Student: The target is an ACB domain-containing protein from Chrysomelidae, possibly just one domain of it: MLFMGVYYQSEQEKKFKTACETARKLSKRTPNNEVIELYSLYKQATVGNINVAKPADEFARKKWEAWHSKRGVTVNKAKEQYVAKVKYLSGVYT

The starting binder is a nanobody, numbered sequentially along its chain: QVQLVESGGGLVQAGGSLRLSCAASGSINSYNVMGWYRQAPGKQRELVATITNDGSTRYADSVKGRFTISRDNAKNTVYLQMNSLKPEDTAVYYCRHALITFDGDADYWGQGTQVTVSS

Predicted starting complex, target first:
Amino acid sequence: MLFMGVYYQSEQEKKFKTACETARKLSKRTPNNEVIELYSLYKQATVGNINVAKPADEFARKKWEAWHSKRGVTVNKAKEQYVAKVKYLSGVYT
Amino acid sequence: QVQLVESGGGLVQAGGSLRLSCAASGSINSYNVMGWYRQAPGKQRELVATITNDGSTRYADSVKGRFTISRDNAKNTVYLQMNSLKPEDTAVYYCRHALITFDGDADYWGQGTQVTVSS
């Protein structure tokens, strides 16, 4: 089982998992808007398009709207964007 | 895991004051909101006041000008100063801590504290 597609997916998944570990170590100074941006990419990367109804609660709605804004981004692209954003944030907010 | 410890409820005469406190165990590096909700018998739980980690506040119309929410981020504690209390403020008051992290979210509720305002 050594098709180039399988190897690419394994490498991408490794990078995504590493980025998740790095994200847990991001600075407490990371702004709220960047936190919710990473959250939205995480949901798109792990679930795909939003599949729940818009909630009434204000804070839950903020989460919902952030994830909803990623509609149509493929799972693979969301993982790539997540990795890139974590790398950027880890360099800026030390 | 976040645990919430509420205090400050009780019985008070109309026009009186109470201060509720809710301490969250564990430090969370997150976008979060802390706040208070209340539920009177036979009614749905309703928002009273909330405050985000950056200090933005929201109040129910029924409590504006009488209640003040504040937080101490170093202690992970939210406070509700309740002044000019009315019998209609009688309810169980629940502390809430909702958060967004880089790879998840969570929503924690306290056990509730009774506030009773007698006429």

How does it sit?

Tutor: It lies against a largely helical surface. In CDR3, Ile100 packs against the target's Ile36, Tyr39, Phe59 and Lys63, while Phe102 lies among the target's Ala23, Leu26, Thr30, Val35 and Leu38. CDR1 adds Tyr31 and Val33, both touching target Phe59. The binder's Arg58, Arg96, Asp103 and Asp105 form salt bridges with the target's Glu58, Asp57, Arg24 and Lys63, respectively. All the structures and outcomes we discuss come from a structural model, so they are plausible but untested predictions.

Student: How would you characterise the impact of S30T/V33L on the bound state?

Tutor: It is predicted to be essentially unaltered. Neither serine nor threonine at binder position 30 makes a lasting contact, and Leu33 rests on target Phe59 as valine does. We keep the starting sequence as the working design.

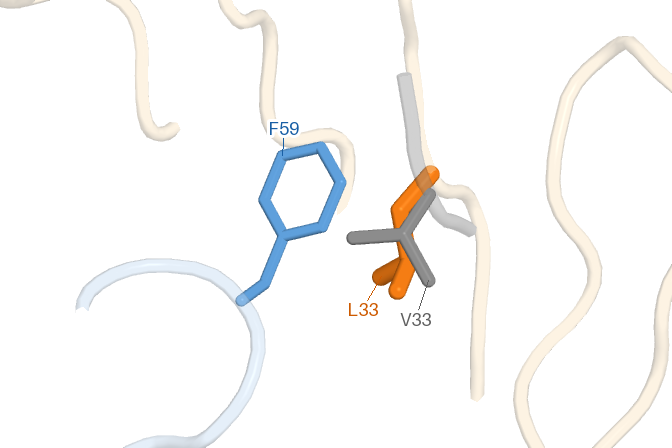
V33L beside target Phe59, with the old side chain gray, the new one orange and target residues blue. Here and below, any dashes link polar atoms that lie close in one sampled model; the description keeps to bonds found in a majority of the models.

Student: Tighter or looser binding after F102W/D105S?

Tutor: Looser, the model predicts. Trp102 reaches the target's Cys20 and Arg24 but gives up Leu26, Thr30, Val35 and a backbone hydrogen bond to Tyr82, perhaps because the larger ring fits differently. Ser105 hydrogen-bonds to target Lys63, but loses the salt bridge and the contact with target Tyr39.

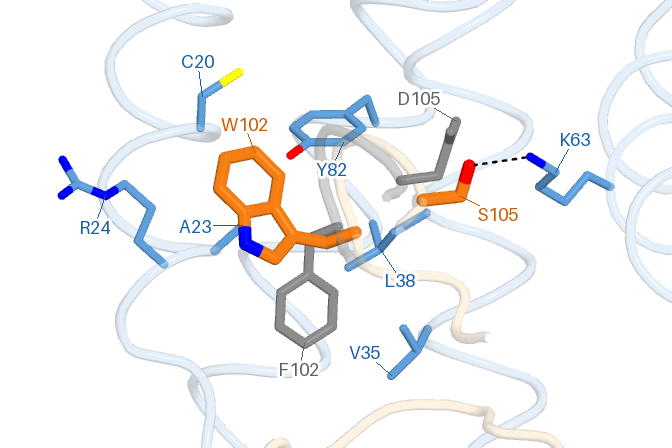
F102W/D105S with target residues including Ala23, Leu38 and Lys63.

Student: How would binding shift if the binder took on Y31T/D105G?

Tutor: It is expected to weaken greatly. Tyr31 spans the target's Asn32, Val35, Ile36 and Phe59, whereas threonine reaches only Asn32 and Ile36. Gly105 hardly meets target Lys63, and the binder's Arg58 loses its salt bridge. Both replacements remove packing, so either could be responsible.

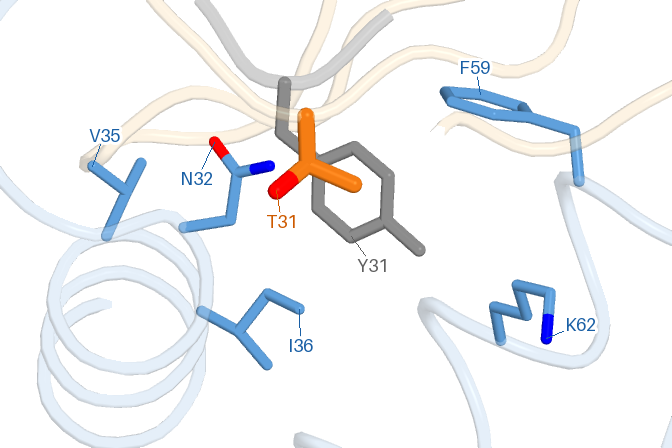
Y31T among the target's Asn32, Val35, Ile36, Phe59 and Lys62.

Student: Does V33L/D105S strengthen binding to the target?

Tutor: Yes, predicted binding strengthens, and this mutant becomes the working design. Leu33 stays on target Phe59, and Ser105 trades the salt bridge with target Lys63 for a hydrogen bond. Those contacts don't readily explain the gain, but it suggests that tryptophan was the trouble in F102W/D105S.

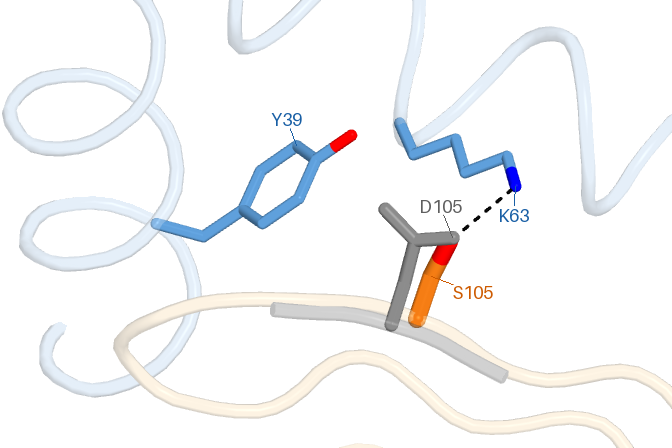
D105S beside the target's Tyr39 and Lys63.

Student: What does R58K/L99I do to the bound state?

Tutor: It stabilises it in the model, so both replacements join the working design. Lys58 keeps the salt bridge to target Glu58, and Ile99, like the leucine, only grazes target Phe59. Elsewhere, the binder's Phe102 gains a backbone hydrogen bond with target Tyr39. A small repositioning may help, but I can't credit either replacement alone.

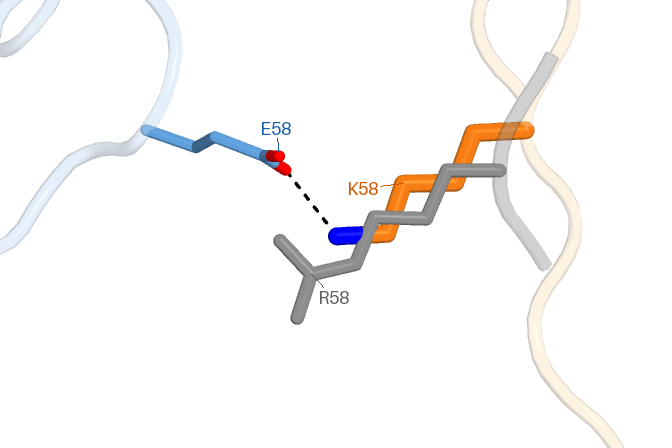
R58K beside target Glu58.

Student: Tighter or looser with N29D/N32I?

Tutor: Looser, by prediction. Asp29 loses the hydrogen bonds that asparagine donates to the backbone of the target's Leu26 and Ser27; a carboxylate has no hydrogen to offer. The binder's Ile32 gains packing on the target's Phe59 and Lys62, but neighbouring Tyr31 comes away from the target's Asn32, Val35 and Ile36.

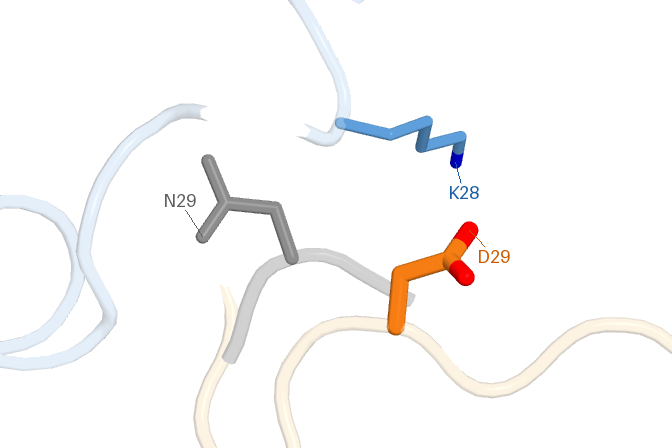
N29D near target Lys28, with the old binder laid onto the new pose.

Student: How would binding shift with N32L/T57I?

Tutor: The model suggests it would weaken. The binder's Leu32 packs on the target's Ile36 and Phe59, where asparagine makes only a glancing contact, and position 57 stays clear of the target. However, the binder's Asn29 loses its backbone partners and Tyr31 leaves target Asn32. New packing at position 32 may come at the expense of the rest of CDR1.

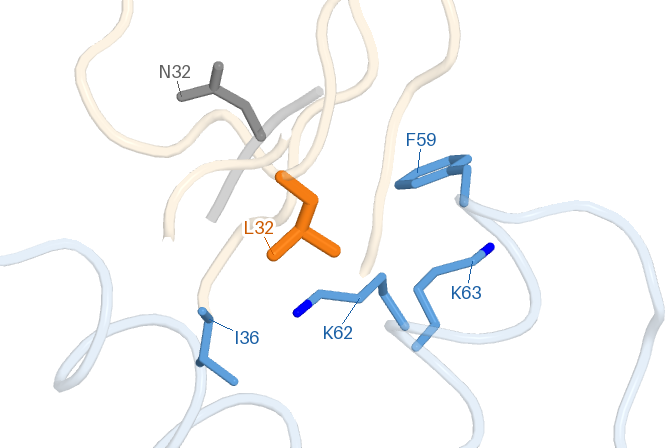
N32L near the target's Ile36 and Phe59, with the old binder laid onto the new pose.

Student: Does N29S/S30G strengthen binding?

Tutor: No, predicted binding stays about the same, and the working design stands. Ser29 gives up asparagine's contacts with the target's Leu26, Ser27 and Lys28, while binder position 30 still only brushes target Asn32. So those hydrogen bonds seem dispensable here, and their loss alone may not explain the last two mutants.

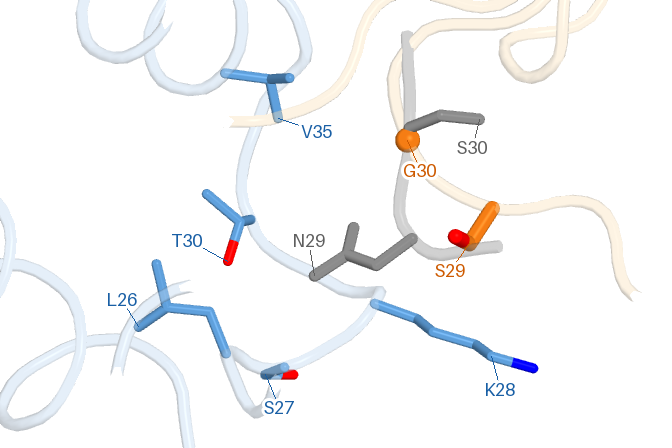
N29S/S30G near the target's Leu26, Ser27 and Lys28.

Student: How would you characterise the impact of N29T/F102T?

Tutor: The bound state is computed to be more stable, and this becomes the working design. Thr29 keeps a hydrogen bond to the backbone of target Leu26. Thr102 still packs on the target's Ala23 and Leu38, though it loses Arg24 and the backbone bond with Tyr39. The contacts shrink, so they don't account for the gain, but that site apparently needs no aromatic ring.

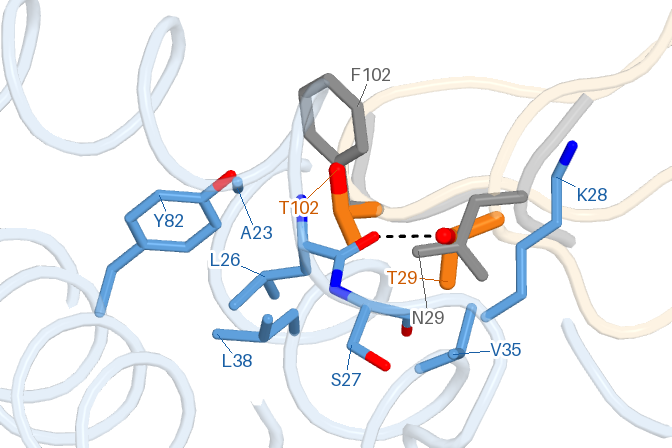
N29T/F102T with target residues including Ala23, Leu26 and Leu38.

Student: Tighter or looser after D103N/S105R?

Tutor: Much looser, the model predicts. Asn103 still packs on target Tyr42 but cannot form aspartate's salt bridge with target Arg24. Arg105 puts a positive charge next to target Lys63. Losing an attraction while adding a repulsion probably suits this basic patch badly.

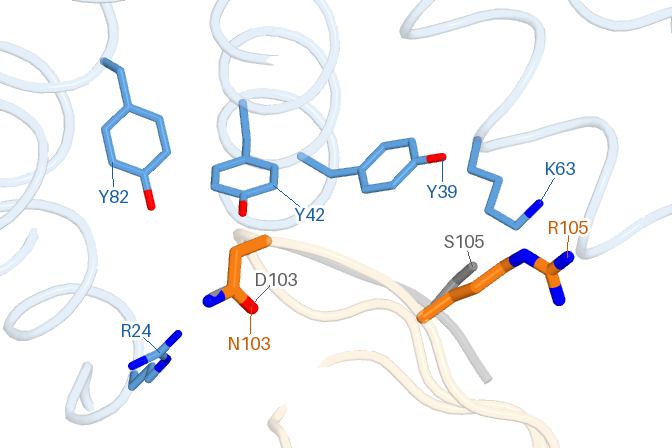
D103N/S105R with target residues including Arg24, Tyr42 and Lys63.

Student: How would binding shift if the binder took on Y31T/I99V?

Tutor: It would likely weaken sharply, going by the model. In the working design, Tyr31 packs on the target's Asn32, Ile36, Phe59 and Lys62; here threonine holds no lasting contact. Val99 skims target Phe59 just as isoleucine does, so the missing ring is the likelier cause.

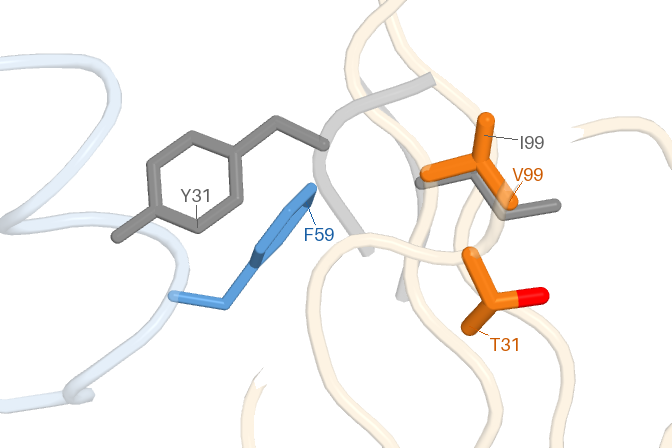
Y31T/I99V near target Phe59, with the old binder laid onto the new pose.

Student: Does Y31S/I100K strengthen binding?

Tutor: No, predicted binding gets far weaker, and the model cannot place the binder reliably, so I can't describe new contacts. Serine removes the ring at position 31, and lysine puts a charge where Ile100 nestles among the target's Ile36, Tyr39, Phe59 and Lys63. Plausibly, both disrupt the nonpolar centre of the interface.

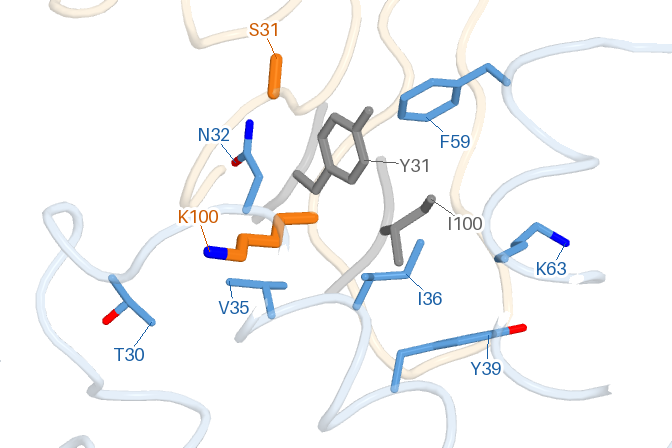
Y31S/I100K laid onto the earlier design's pose, near target residues including Ile36, Tyr39 and Phe59.

Student: What is the impact of Y31L/N32P on the bound state?

Tutor: It is strongly destabilised in the prediction. Leu31 keeps none of tyrosine's packing, and the binder's Pro32 scarcely reaches target Asn32. The binder's Thr29 and Asp54 lose their hydrogen bonds, and Lys58 its salt bridge. Being hydrophobic may not be enough at position 31, though proline could also distort the loop.

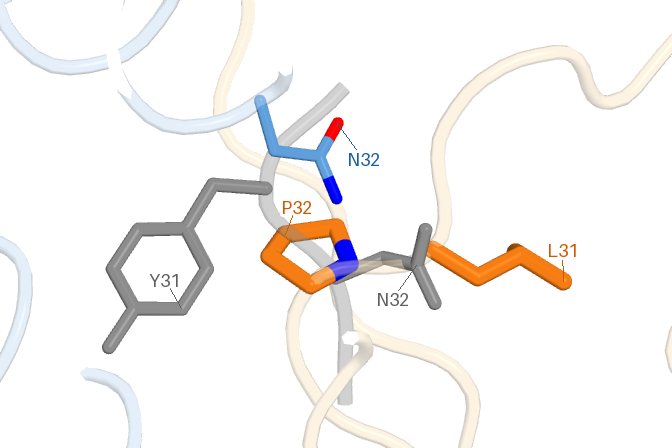
Y31L/N32P near target Asn32, with the old binder laid onto the new pose.

Student: Tighter or looser with T29S/N32L?

Tutor: Far looser, as modelled. Ser29 loses the hydrogen bond to target Leu26, the binder's Leu32 finds no steady partner, and its Asp54 lets go of target Asn32. Serine at 29 is tolerated in N29S/S30G, so suspicion falls on replacing the binder's Asn32, which may help shape CDR1 despite making so little contact.

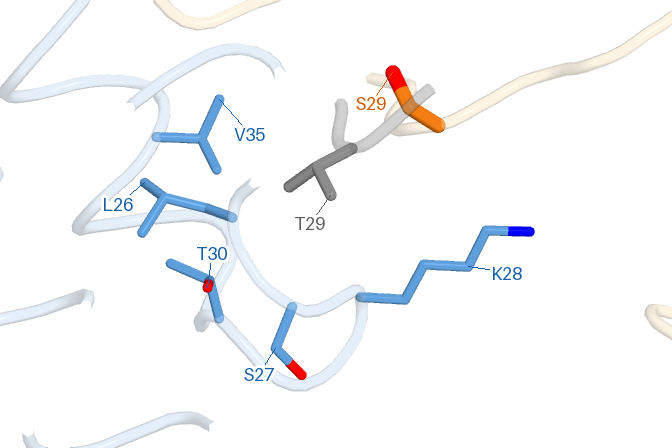
T29S near the target's Leu26, Ser27 and Lys28.

Student: How would binding shift with D54L/D103G?

Tutor: It is predicted to weaken. Leu54 packs on target Asn32 but cannot hydrogen-bond to it as aspartate does. Gly103 loses the salt bridge to target Arg24 and most of the contact with target Tyr42. New backbone contacts through the binder's Thr29 and Thr102 apparently don't compensate.

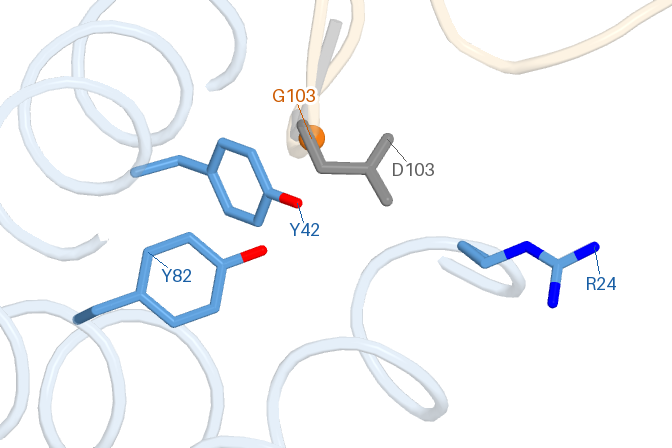
D103G near the target's Arg24, Tyr42 and Tyr82.

Student: Does Y31D/T102F strengthen binding?

Tutor: No, the computed binding is much weaker. Phe102 recovers its contacts with the target's Arg24 and Tyr39, but Asp31 just brushes target Asn32 and loses the rest of tyrosine's packing. Earlier working designs accommodate Phe102, so the likelier problem is a short, charged side chain facing the target's Ile36 and Phe59.

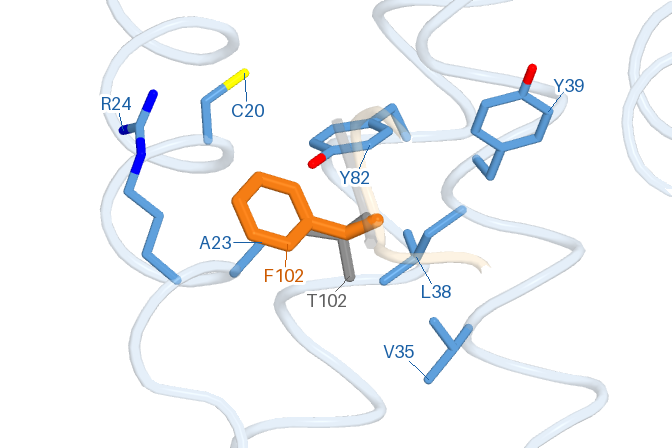
T102F with target residues including Ala23, Arg24, Leu38 and Tyr39.

Student: How would you characterise the impact of D54E/K58L?

Tutor: The bound state is expected to be less stable. Glu54 preserves the hydrogen bond to target Asn32 and adds packing, but Leu58 forfeits the salt bridge with target Glu58. That lost charge pair is a plausible cause, although the binder's Ile100 also slips off target Ile36.

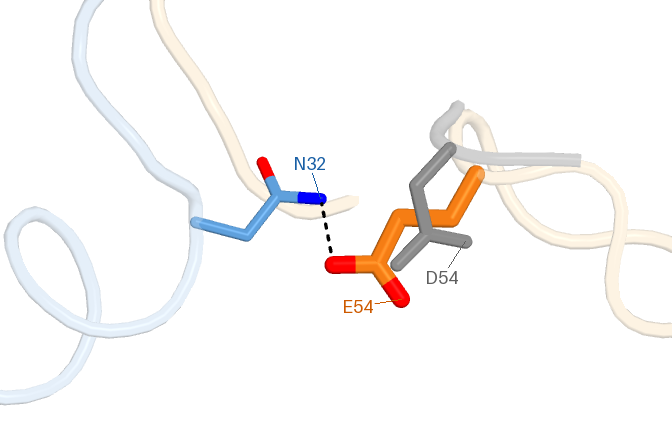
D54E beside target Asn32.

Student: Tighter or looser after Y31W/A98F?

Tutor: Looser, in the model. Trp31 keeps the target's Asn32, Ile36 and Lys62 but loses Phe59. Phe98 packs on target Phe59, as alanine does, and extends to the target's Ala60 and Lys63, while the binder's Ile100 loses its own hold on Phe59. The extra bulk may crowd out well-fitted contacts.

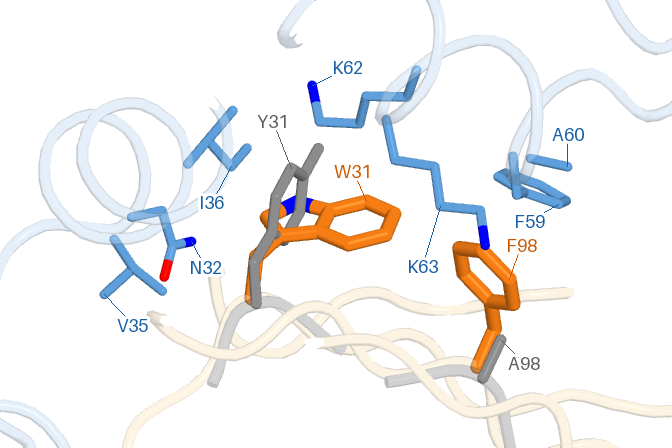
Y31W/A98F with target residues including Ile36, Phe59 and Lys63.

Student: How would binding shift if the binder took on Y31T/D103G?

Tutor: The prediction is that it would weaken. Thr31 hydrogen-bonds to target Asn32 and touches target Ile36, but misses the target's Phe59 and Lys62. Gly103 again loses the salt bridge with target Arg24. The drop is milder than in the other Y31T mutants, and the contacts don't make clear why.

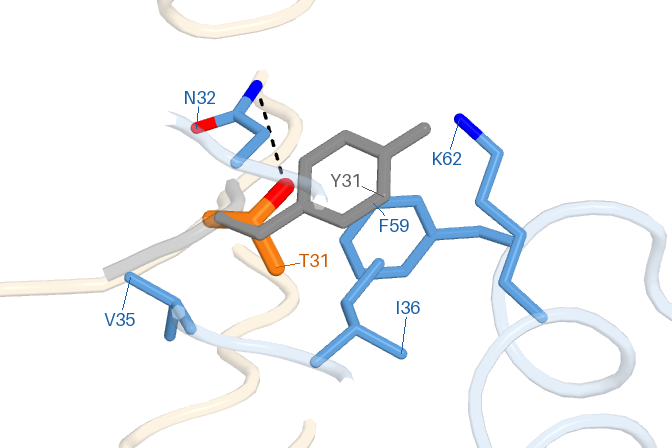
Y31T among target residues including Asn32, Ile36, Phe59 and Lys62.

Student: Which design comes out best overall?

Tutor: The working design carrying N29T/V33L/R58K/L99I/F102T/D105S. Its interface is modelled with confidence, and it is predicted to bind far better than the start: QVQLVESGGGLVQAGGSLRLSCAASGSITSYNLMGWYRQAPGKQRELVATITNDGSTKYADSVKGRFTISRDNAKNTVYLQMNSLKPEDTAVYYCRHAIITTDGSADYWGQGTQVTVSS

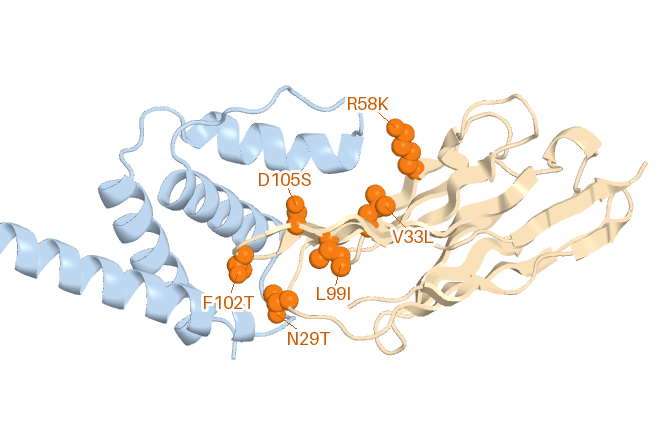
The whole final complex, with the target pale blue, the binder pale orange and side chains that differ from the start as orange spheres.

Student: So what does this target want from a binder?

Tutor: The predictions favor a snug nonpolar centre around the target's Ile36 and Phe59, covered by the binder's Tyr31 and Ile100, with Leu33 and a small Ala98 alongside. Every mutant that replaces Tyr31 fares worse, though each carries a second replacement.

Around that centre, they favor complementary charges: the binder's Asp103 against target Arg24, Lys58 against target Glu58, and Arg96, which is never varied, against target Asp57. The binder's Asn53 and Asp54 supply hydrogen bonds to target Asn32. Small hydroxyl-bearing side chains do well at the edges, with Thr29 by the backbone of target Leu26, Thr102 on the target's Ala23 and Leu38, and Ser105 by target Lys63.

The predictions argue against losing the ring at binder position 31, removing the charge at 58 or 103, putting a positive charge at 100 or 105, or adding bulky aromatics at 98 or 102 beyond what is already there. They also favor leaving the binder's Asn32 alone, since hydrophobic replacements accompany poorer outcomes even when they add packing.